Tuning a minibinder against a Rhizobiaceae thioesterase

The target is a thioesterase from the Rhizobiaceae, a type of enzyme that hydrolyses thioester bonds. The site runs along the exposed edge of a beta sheet and onto its face, with a helix and some charged loops nearby.

Target sequence: MITGVAGGSVNKEPVGFLEFEVPFRDVDMHGEMYRAVYVHRAEEALATFWARRPASKGDPHFTVAKVTCTFHAALRLGDAVRMDVHVSKIGVKSAGFIVRMTRGNDEVAEAEIVWTACDREKKEPVALPEDLRDWLYQFLD

The starting minibinder has 67 residues: SNTMEYHLASPAEVEMLLEIYRELLKKGKGLDDALEVVREVYGEEKWLRIAFYAYANEDELEERARQ

Computed backbone of the complex, before any changes:
Amino acid sequence: MITGVAGGSVNKEPVGFLEFEVPFRDVDMHGEMYRAVYVHRAEEALATFWARRPASKGDPHFTVAKVTCTFHAALRLGDAVRMDVHVSKIGVKSAGFIVRMTRGNDEVAEAEIVWTACDREKKEPVALPEDLRDWLYQFLD
Amino acid sequence: SNTMEYHLASPAEVEMLLEIYRELLKKGKGLDDALEVVREVYGEEKWLRIAFYAYANEDELEERARQ
């Protein structure tokens, strides 16, 4: 089990995950999943992690500031997909997440989603509150 | 290309920020200072989008600015 341990974030459990089967509505006329659906599903997977955050007074809102998705293999109608969520970075005003998508043992895509914290009143970038930063650090890869 | 990217700031806006940031780094100033220049020169609306992008990409921007 050398390459399996060394090849990814196997050292930490994902902080959230989502599984789905590629449905008919998500594929194009050639049976391949639309590129935009990968991002949509990745954001849904990220939501499973964020649902673990208890309601906390003073938490900022977040704006999606960056999404990068790298495609290694096309997903097709009926493929069983697993998405694993990891916290990849914590900045002063931002938090970054990786969503790794696998079909069986093969990584088919990887998305990075970065949020910038937003003050609810000023609607401007704001530092992560200390308790939120401490909470996120527990999950940092 | 097998990569799709979404950014709040356009490539041109990112390069403009980097030009400002590079000059300010030479003076011992940081990203916040560069964003203040953007705010003063280009206005609040453009500043806001660029600031959200910049704080999401601090390490990458600093690396690029120091090259």

The binder's first strand pairs with the sheet edge, making backbone hydrogen bonds to target Val67, Cys69 and Phe71. Its third helix lies across target Val114, Thr116 and Cys118 and reaches the loop holding Glu124 and Pro125. However plausible they look, all structures and binding effects here are computed, not measured.

Each mutant is compared with the parent sequence, meaning the best binder so far.

Is there any binding penalty from Thr3→Val? Result: none is predicted, and no bonus either. This strand residue only grazes the target from Thr68 to Phe71. Valine, similar in shape but without the hydroxyl, does the same and also brushes target Arg35. Neither side chain appears to contribute much, and Thr3 stays.

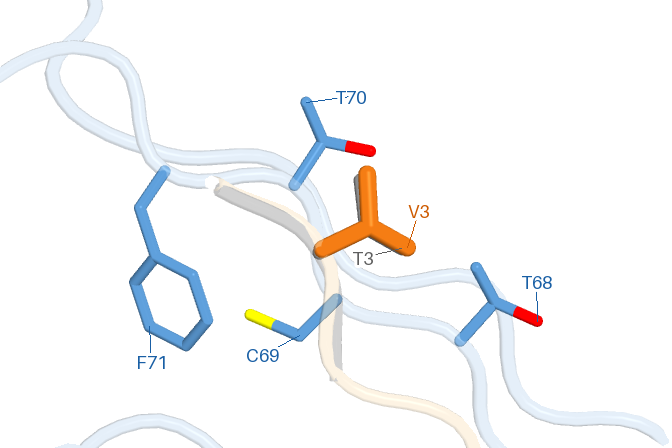
Thr3→Val, with the old side chain in gray, the new one in orange, and target Thr68, Cys69, Thr70 and Phe71 in blue. Dashes in these pictures mark polar contacts in a single prediction; the discussion ignores those that don't recur across predictions.

Will the target be bound less tightly after Ala56→Glu? Result: yes, far less tightly, according to the prediction. Ala56, in the third helix, rests against target Val114 while its backbone hydrogen-bonds to target Lys89. With glutamate, the binder cannot be placed reliably, so there are no new contacts to interpret. A longer, charged side chain probably does not fit where the methyl group sits. Ala56 stays.

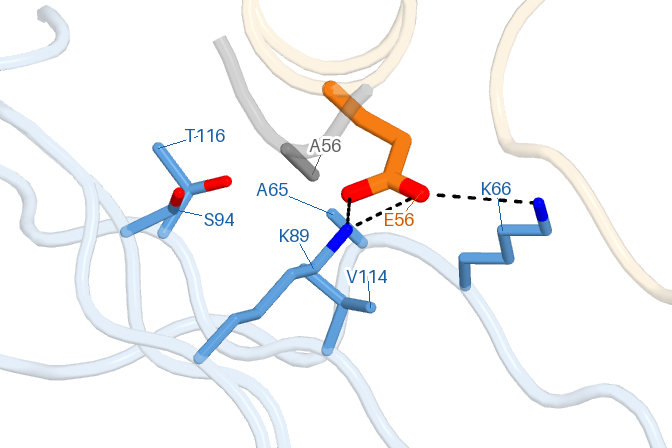
Ala56→Glu among target Lys66, Lys89, Val114 and Thr116.

Would you keep the Ala56→Tyr mutant or drop it? Result: drop it; predicted binding suffers badly. Again, no trustworthy binding arrangement replaces the one in which alanine meets target Val114 and Lys89. Tyrosine is uncharged, which suggests that bulk is enough to cause trouble here.

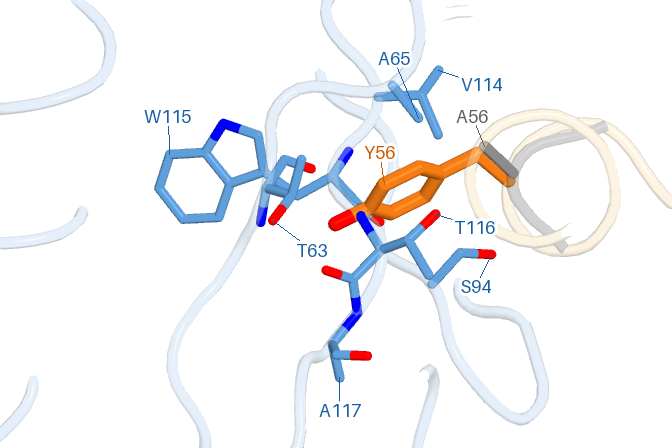
Ala56→Tyr laid onto the parent's pose, near target Ala65, Ser94, Val114 and Thr116.

What is the expected affinity change for Tyr6→Leu? Result: none to speak of. Leucine preserves the strand's backbone bond to target Val67 but gives up the ring's packing against it. Binder Leu8 also loses its packing with target Ala65, while binder Glu5 leaves target Thr68 for a salt bridge with Lys66. These changes may cancel out, and the parent sequence retains Tyr6.

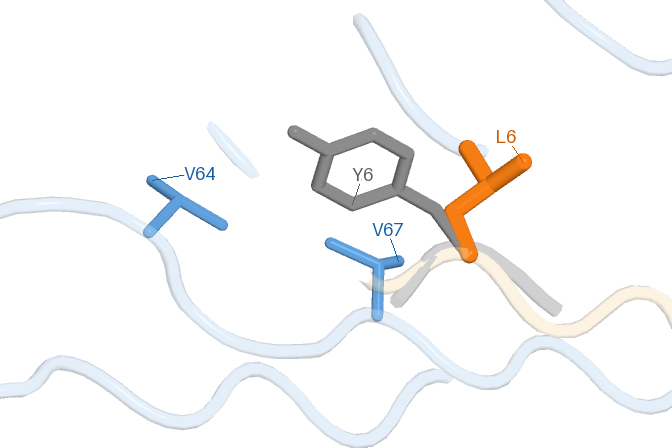
Tyr6→Leu beside target Val64 and Val67.

Does Phe52→Ile carry a binding penalty? Result: none; it brings a large predicted bonus. From the third helix, phenylalanine spans target Thr63, Thr116, Cys118, Glu124 and Pro125. Isoleucine keeps the sheet contacts and the backbone hydrogen bond to Thr116, but exchanges Glu124 and Pro125 for target Ala65. A compact, branched side chain may sit better on the sheet face than a broad ring.

Elsewhere, binder Asn2 gains contact with target Arg35, while binder Glu5, Leu8 and Leu48 lose their packing against target Thr68, Ala65 and Glu124, respectively. This mutant becomes the parent sequence.

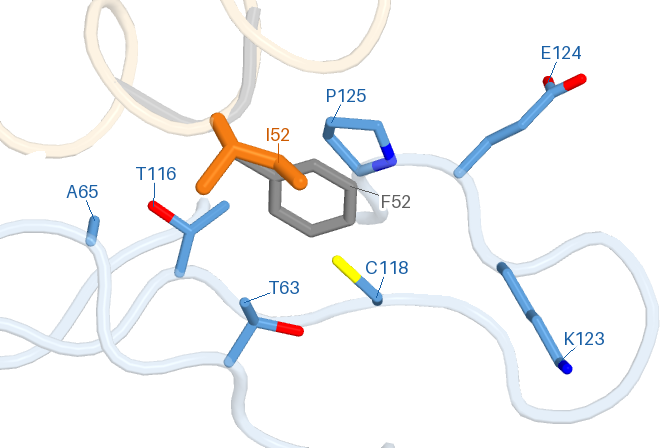
Phe52→Ile with target Thr63, Ala65, Thr116, Cys118, Glu124 and Pro125.

Will the target be held less tightly after His7→Asn? Result: no, it is predicted to be held more tightly. Histidine leans on target Lys66, whereas the smaller asparagine only skims Lys66 and Ala65. The gains appear next door: binder Tyr6 reaches target Val64, and binder Leu8 both packs against target Ala65 and forms a backbone bond with it. A hydrogen bond from binder Thr3 to target Thr70 is lost. Removing the ring seems to let the strand pair further along the sheet edge, and Asn7 joins Ile52 in the parent sequence.

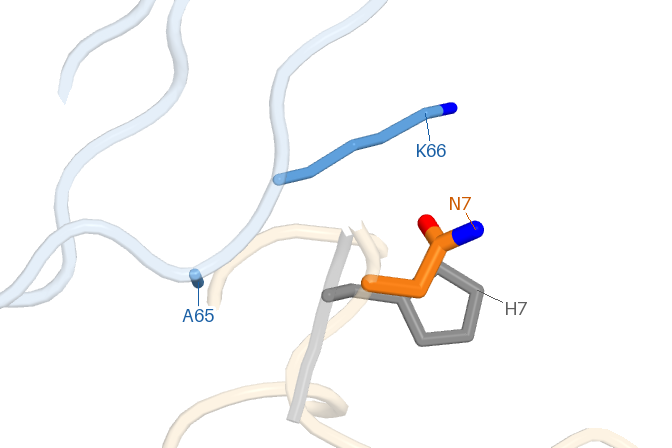
His7→Asn next to target Ala65 and Lys66.

Is Asn2→Ile one to keep or to drop? Result: drop it; modelled binding suffers. Both residues make the backbone bond to target Phe71. Binder Ser1, Thr3 and Glu5 gain contacts with target His72, Thr70 and Thr68, respectively, but binder Met4 comes away from target Val39 and binder Tyr6 from target Val64. The lost hydrophobic packing may outweigh the gains, although the contacts of position 2 itself offer no explanation.

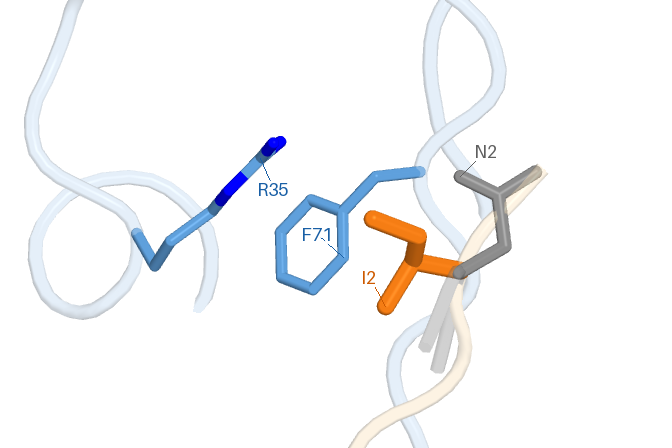
Asn2→Ile near target Arg35 and Phe71.

What affinity change should we expect from Ser1→Asp? Result: essentially none is predicted. Serine, at the binder's tip, has no lasting contact with the target, and aspartate only brushes target Arg35. Opposite charges probably count for little in so loose an encounter. Ser1 stays.

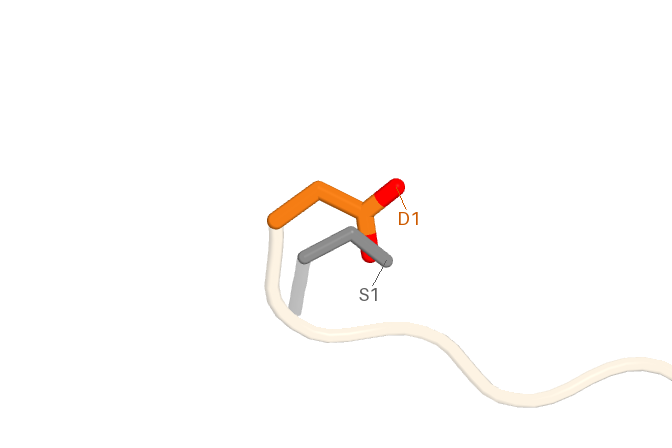
Ser1→Asp, with no target residue near enough to draw.

Any binding penalty from Glu44→Lys? Result: none in the prediction, but no bonus either. Glu44, in the third helix, sits near the like charge of target Glu124, and lysine turns that pairing into a salt bridge. This looks attractive on paper, but water may screen the charges, and holding a flexible lysine still has a cost. The parent sequence keeps Glu44.

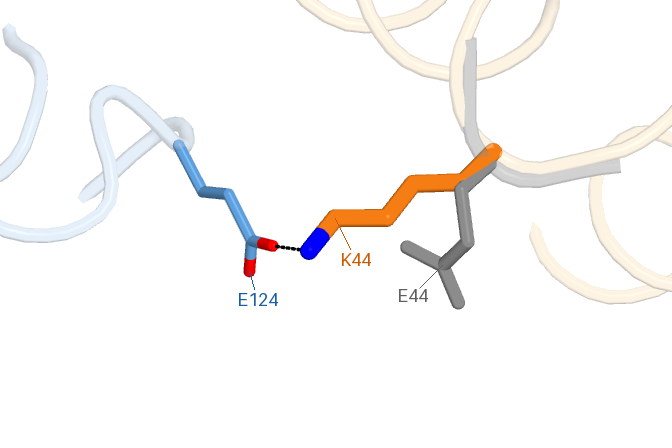
Glu44→Lys opposite target Glu124.

Will the binder grip less tightly after Ala56→Leu? Result: yes, its computed grip is far weaker. Leucine still touches target Val114, but the backbone hydrogen bond to target Lys89 disappears. Over on the strand, binder Met4 and Tyr6 lose their packing with target Arg35 and Val64.

Binder Glu5 gains a salt bridge to target Lys66, binder Leu48 meets target Lys123, and binder Glu44 is no longer near target Glu124, yet none of this compensates. Such scattered changes suggest that the extra bulk disturbs how the helix sits. Ala56 stays.

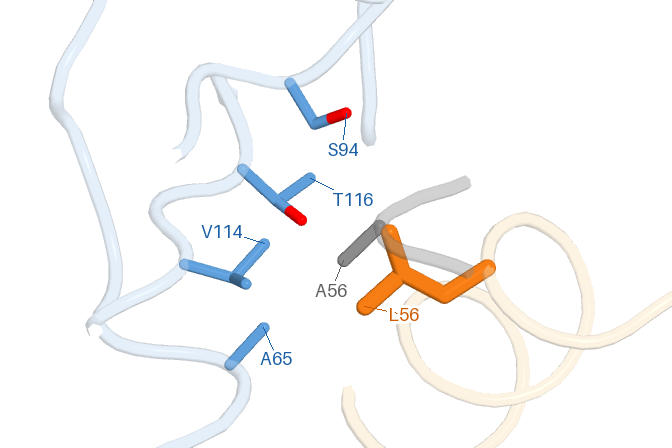
Ala56→Leu among target Ala65, Ser94, Val114 and Thr116.

Would you keep or drop Asn7→Tyr? Result: drop it; predicted binding falls sharply. Tyrosine presses against target Lys66, which asparagine hardly reaches, and binder Glu5 regains target Thr68. However, binder Tyr6 and Leu8 lose their packing with target Val64 and Ala65. As with histidine, a ring at position 7 seems to make its own contact at its neighbours' expense.

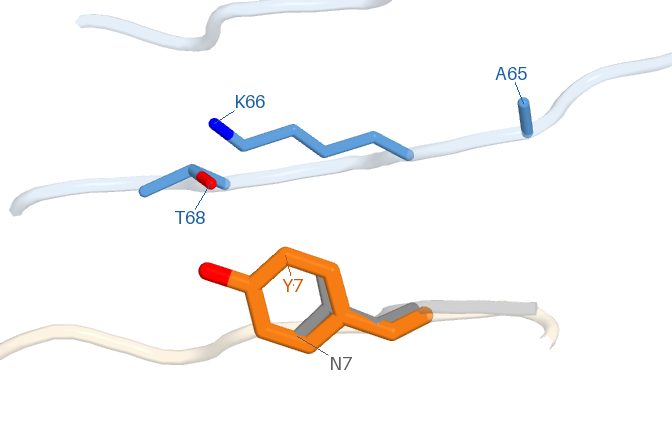
Asn7→Tyr beside target Ala65, Lys66 and Thr68.

How is affinity expected to change with Met4→Phe? Result: hardly at all. Methionine reaches from the strand to target Arg35, Val39 and Phe71. Phenylalanine trades Arg35 for target Val67 and keeps the others, along with the backbone bond to target Cys69. This largely hydrophobic patch appears to accept either a flexible chain or a ring. Met4 remains in the parent sequence.

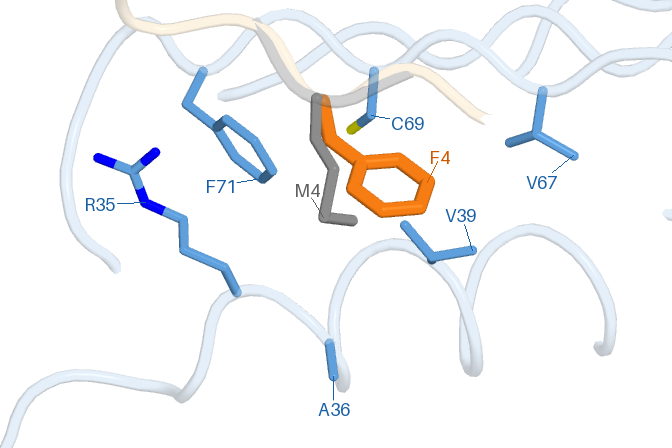
Met4→Phe with target Arg35, Val39, Val67, Cys69 and Phe71.

Is there a binding cost to Trp47→Tyr? Result: no predicted cost, and no benefit. Tryptophan, in the third helix, lies against target Glu124. The smaller tyrosine scarcely reaches it, but binder Ala51 now meets target Pro125, perhaps making up the difference. Trp47 stays.

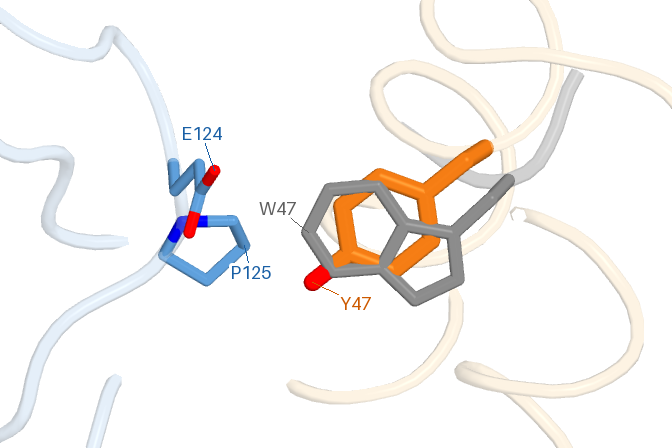
Trp47→Tyr near target Glu124 and Pro125.

Will the target be bound less tightly after Ala56→Ile? Result: yes, much weaker binding is predicted. Where alanine gives defined contacts with target Val114 and Lys89, isoleucine yields no dependable model of the complex. As with leucine, being hydrophobic is not enough, and lack of room is the likeliest reason. The mutation is discarded.

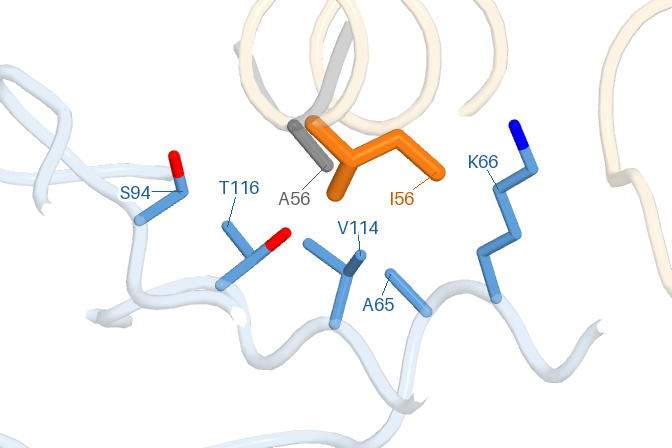
Ala56→Ile among target Ala65, Lys66, Ser94, Val114 and Thr116.

Should the Leu8→Tyr mutant be kept or dropped? Result: keep it; predicted binding improves. In the loop just past the binder's strand, leucine packs against target Ala65 and shares a backbone bond with it. Tyrosine preserves both interactions and extends to target Thr63. Its ring probably helps by covering more of the sheet face, at a residue that binder Ile52 also touches. Tyr8 enters the parent sequence.

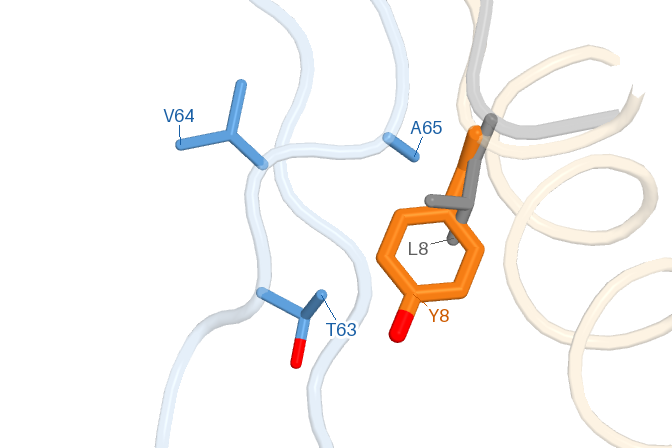
Leu8→Tyr beside target Thr63, Val64 and Ala65.

What is the expected affinity change for Glu5→Pro? Result: a large decrease. Glutamate makes only glancing contact with target Val67 and Thr68, and proline makes no stable contact at all. The damage spreads further as the binder shifts position. Binder Asn2 and Met4 lose their backbone bonds to target Phe71 and Cys69, and Met4 also leaves target Val39. Proline restricts the backbone and lacks an amide hydrogen, so it likely distorts the strand. Glu5 stays.

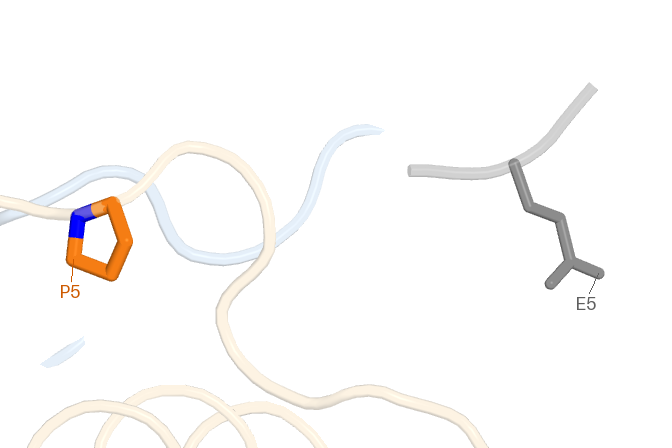
Glu5→Pro, with the old binder laid onto the new pose and no target residue near enough to draw.

Any binding penalty from Met4→Tyr? Result: neither a penalty nor a bonus is predicted. Tyrosine retains methionine's packing with target Val39 and Phe71 and its backbone bond to Cys69. It gives up target Arg35 and adds packing against Val67 and Cys69. As with phenylalanine, the exchange appears even, and Met4 stays.

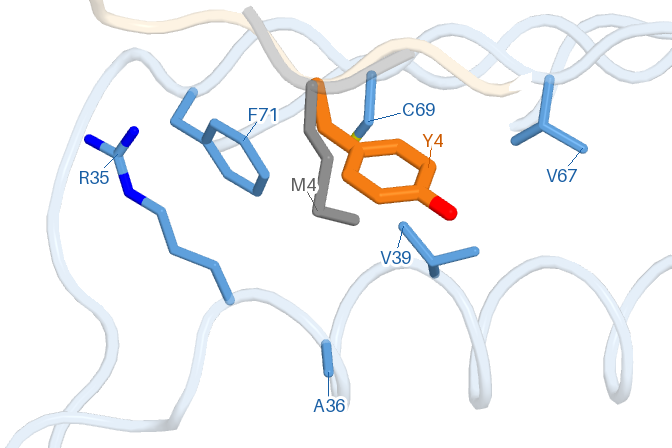
Met4→Tyr with target Arg35, Val39, Val67, Cys69 and Phe71.

The best design overall is His7→Asn/Leu8→Tyr/Phe52→Ile. Its interface is modelled with confidence, and it is predicted to bind far better than the starting design.

Final sequence: SNTMEYNYASPAEVEMLLEIYRELLKKGKGLDDALEVVREVYGEEKWLRIAIYAYANEDELEERARQ

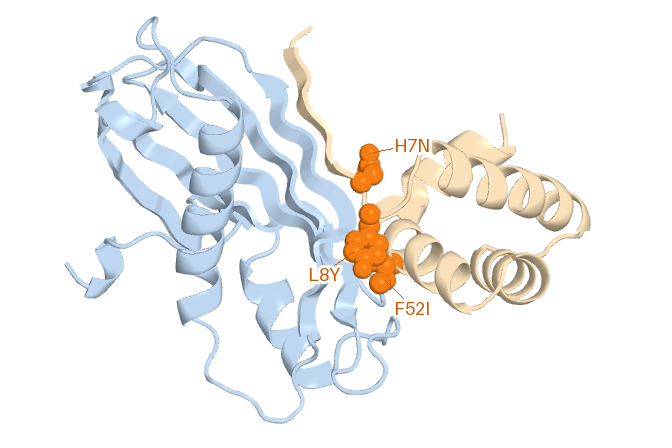
The whole final complex, with the target in pale blue, the binder in pale orange, and the side chains of binder Asn7, Tyr8 and Ile52 as orange spheres.

Against this target, the predictions favor an extended binder segment whose positions 2, 4, 6 and 8 make backbone bonds to target Phe71, Cys69, Val67 and Ala65. Position 4 accepts methionine or an aromatic ring, position 6 accepts tyrosine or leucine, and position 8 does better with tyrosine than leucine. Asparagine is preferred to isoleucine at position 2, and to histidine or tyrosine at position 7. Proline is best kept out of the middle of the strand, even where the side chain seems idle.

On the third helix, the predictions favor compact, hydrophobic isoleucine over phenylalanine at position 52. They also favor a small alanine at position 56, where every larger residue tried does far worse. Around these, binder Tyr55 meets target Lys93, Ser94 and Pro125, and binder Asn57 and Glu60 make polar contacts with target Lys66, though these positions are untested. Changes facing target Glu124 make little difference, even with an added salt bridge. The best predicted binding comes from keeping the strand paired and fitting side chains to the sheet face, while avoiding bulk at binder positions 7 and 56.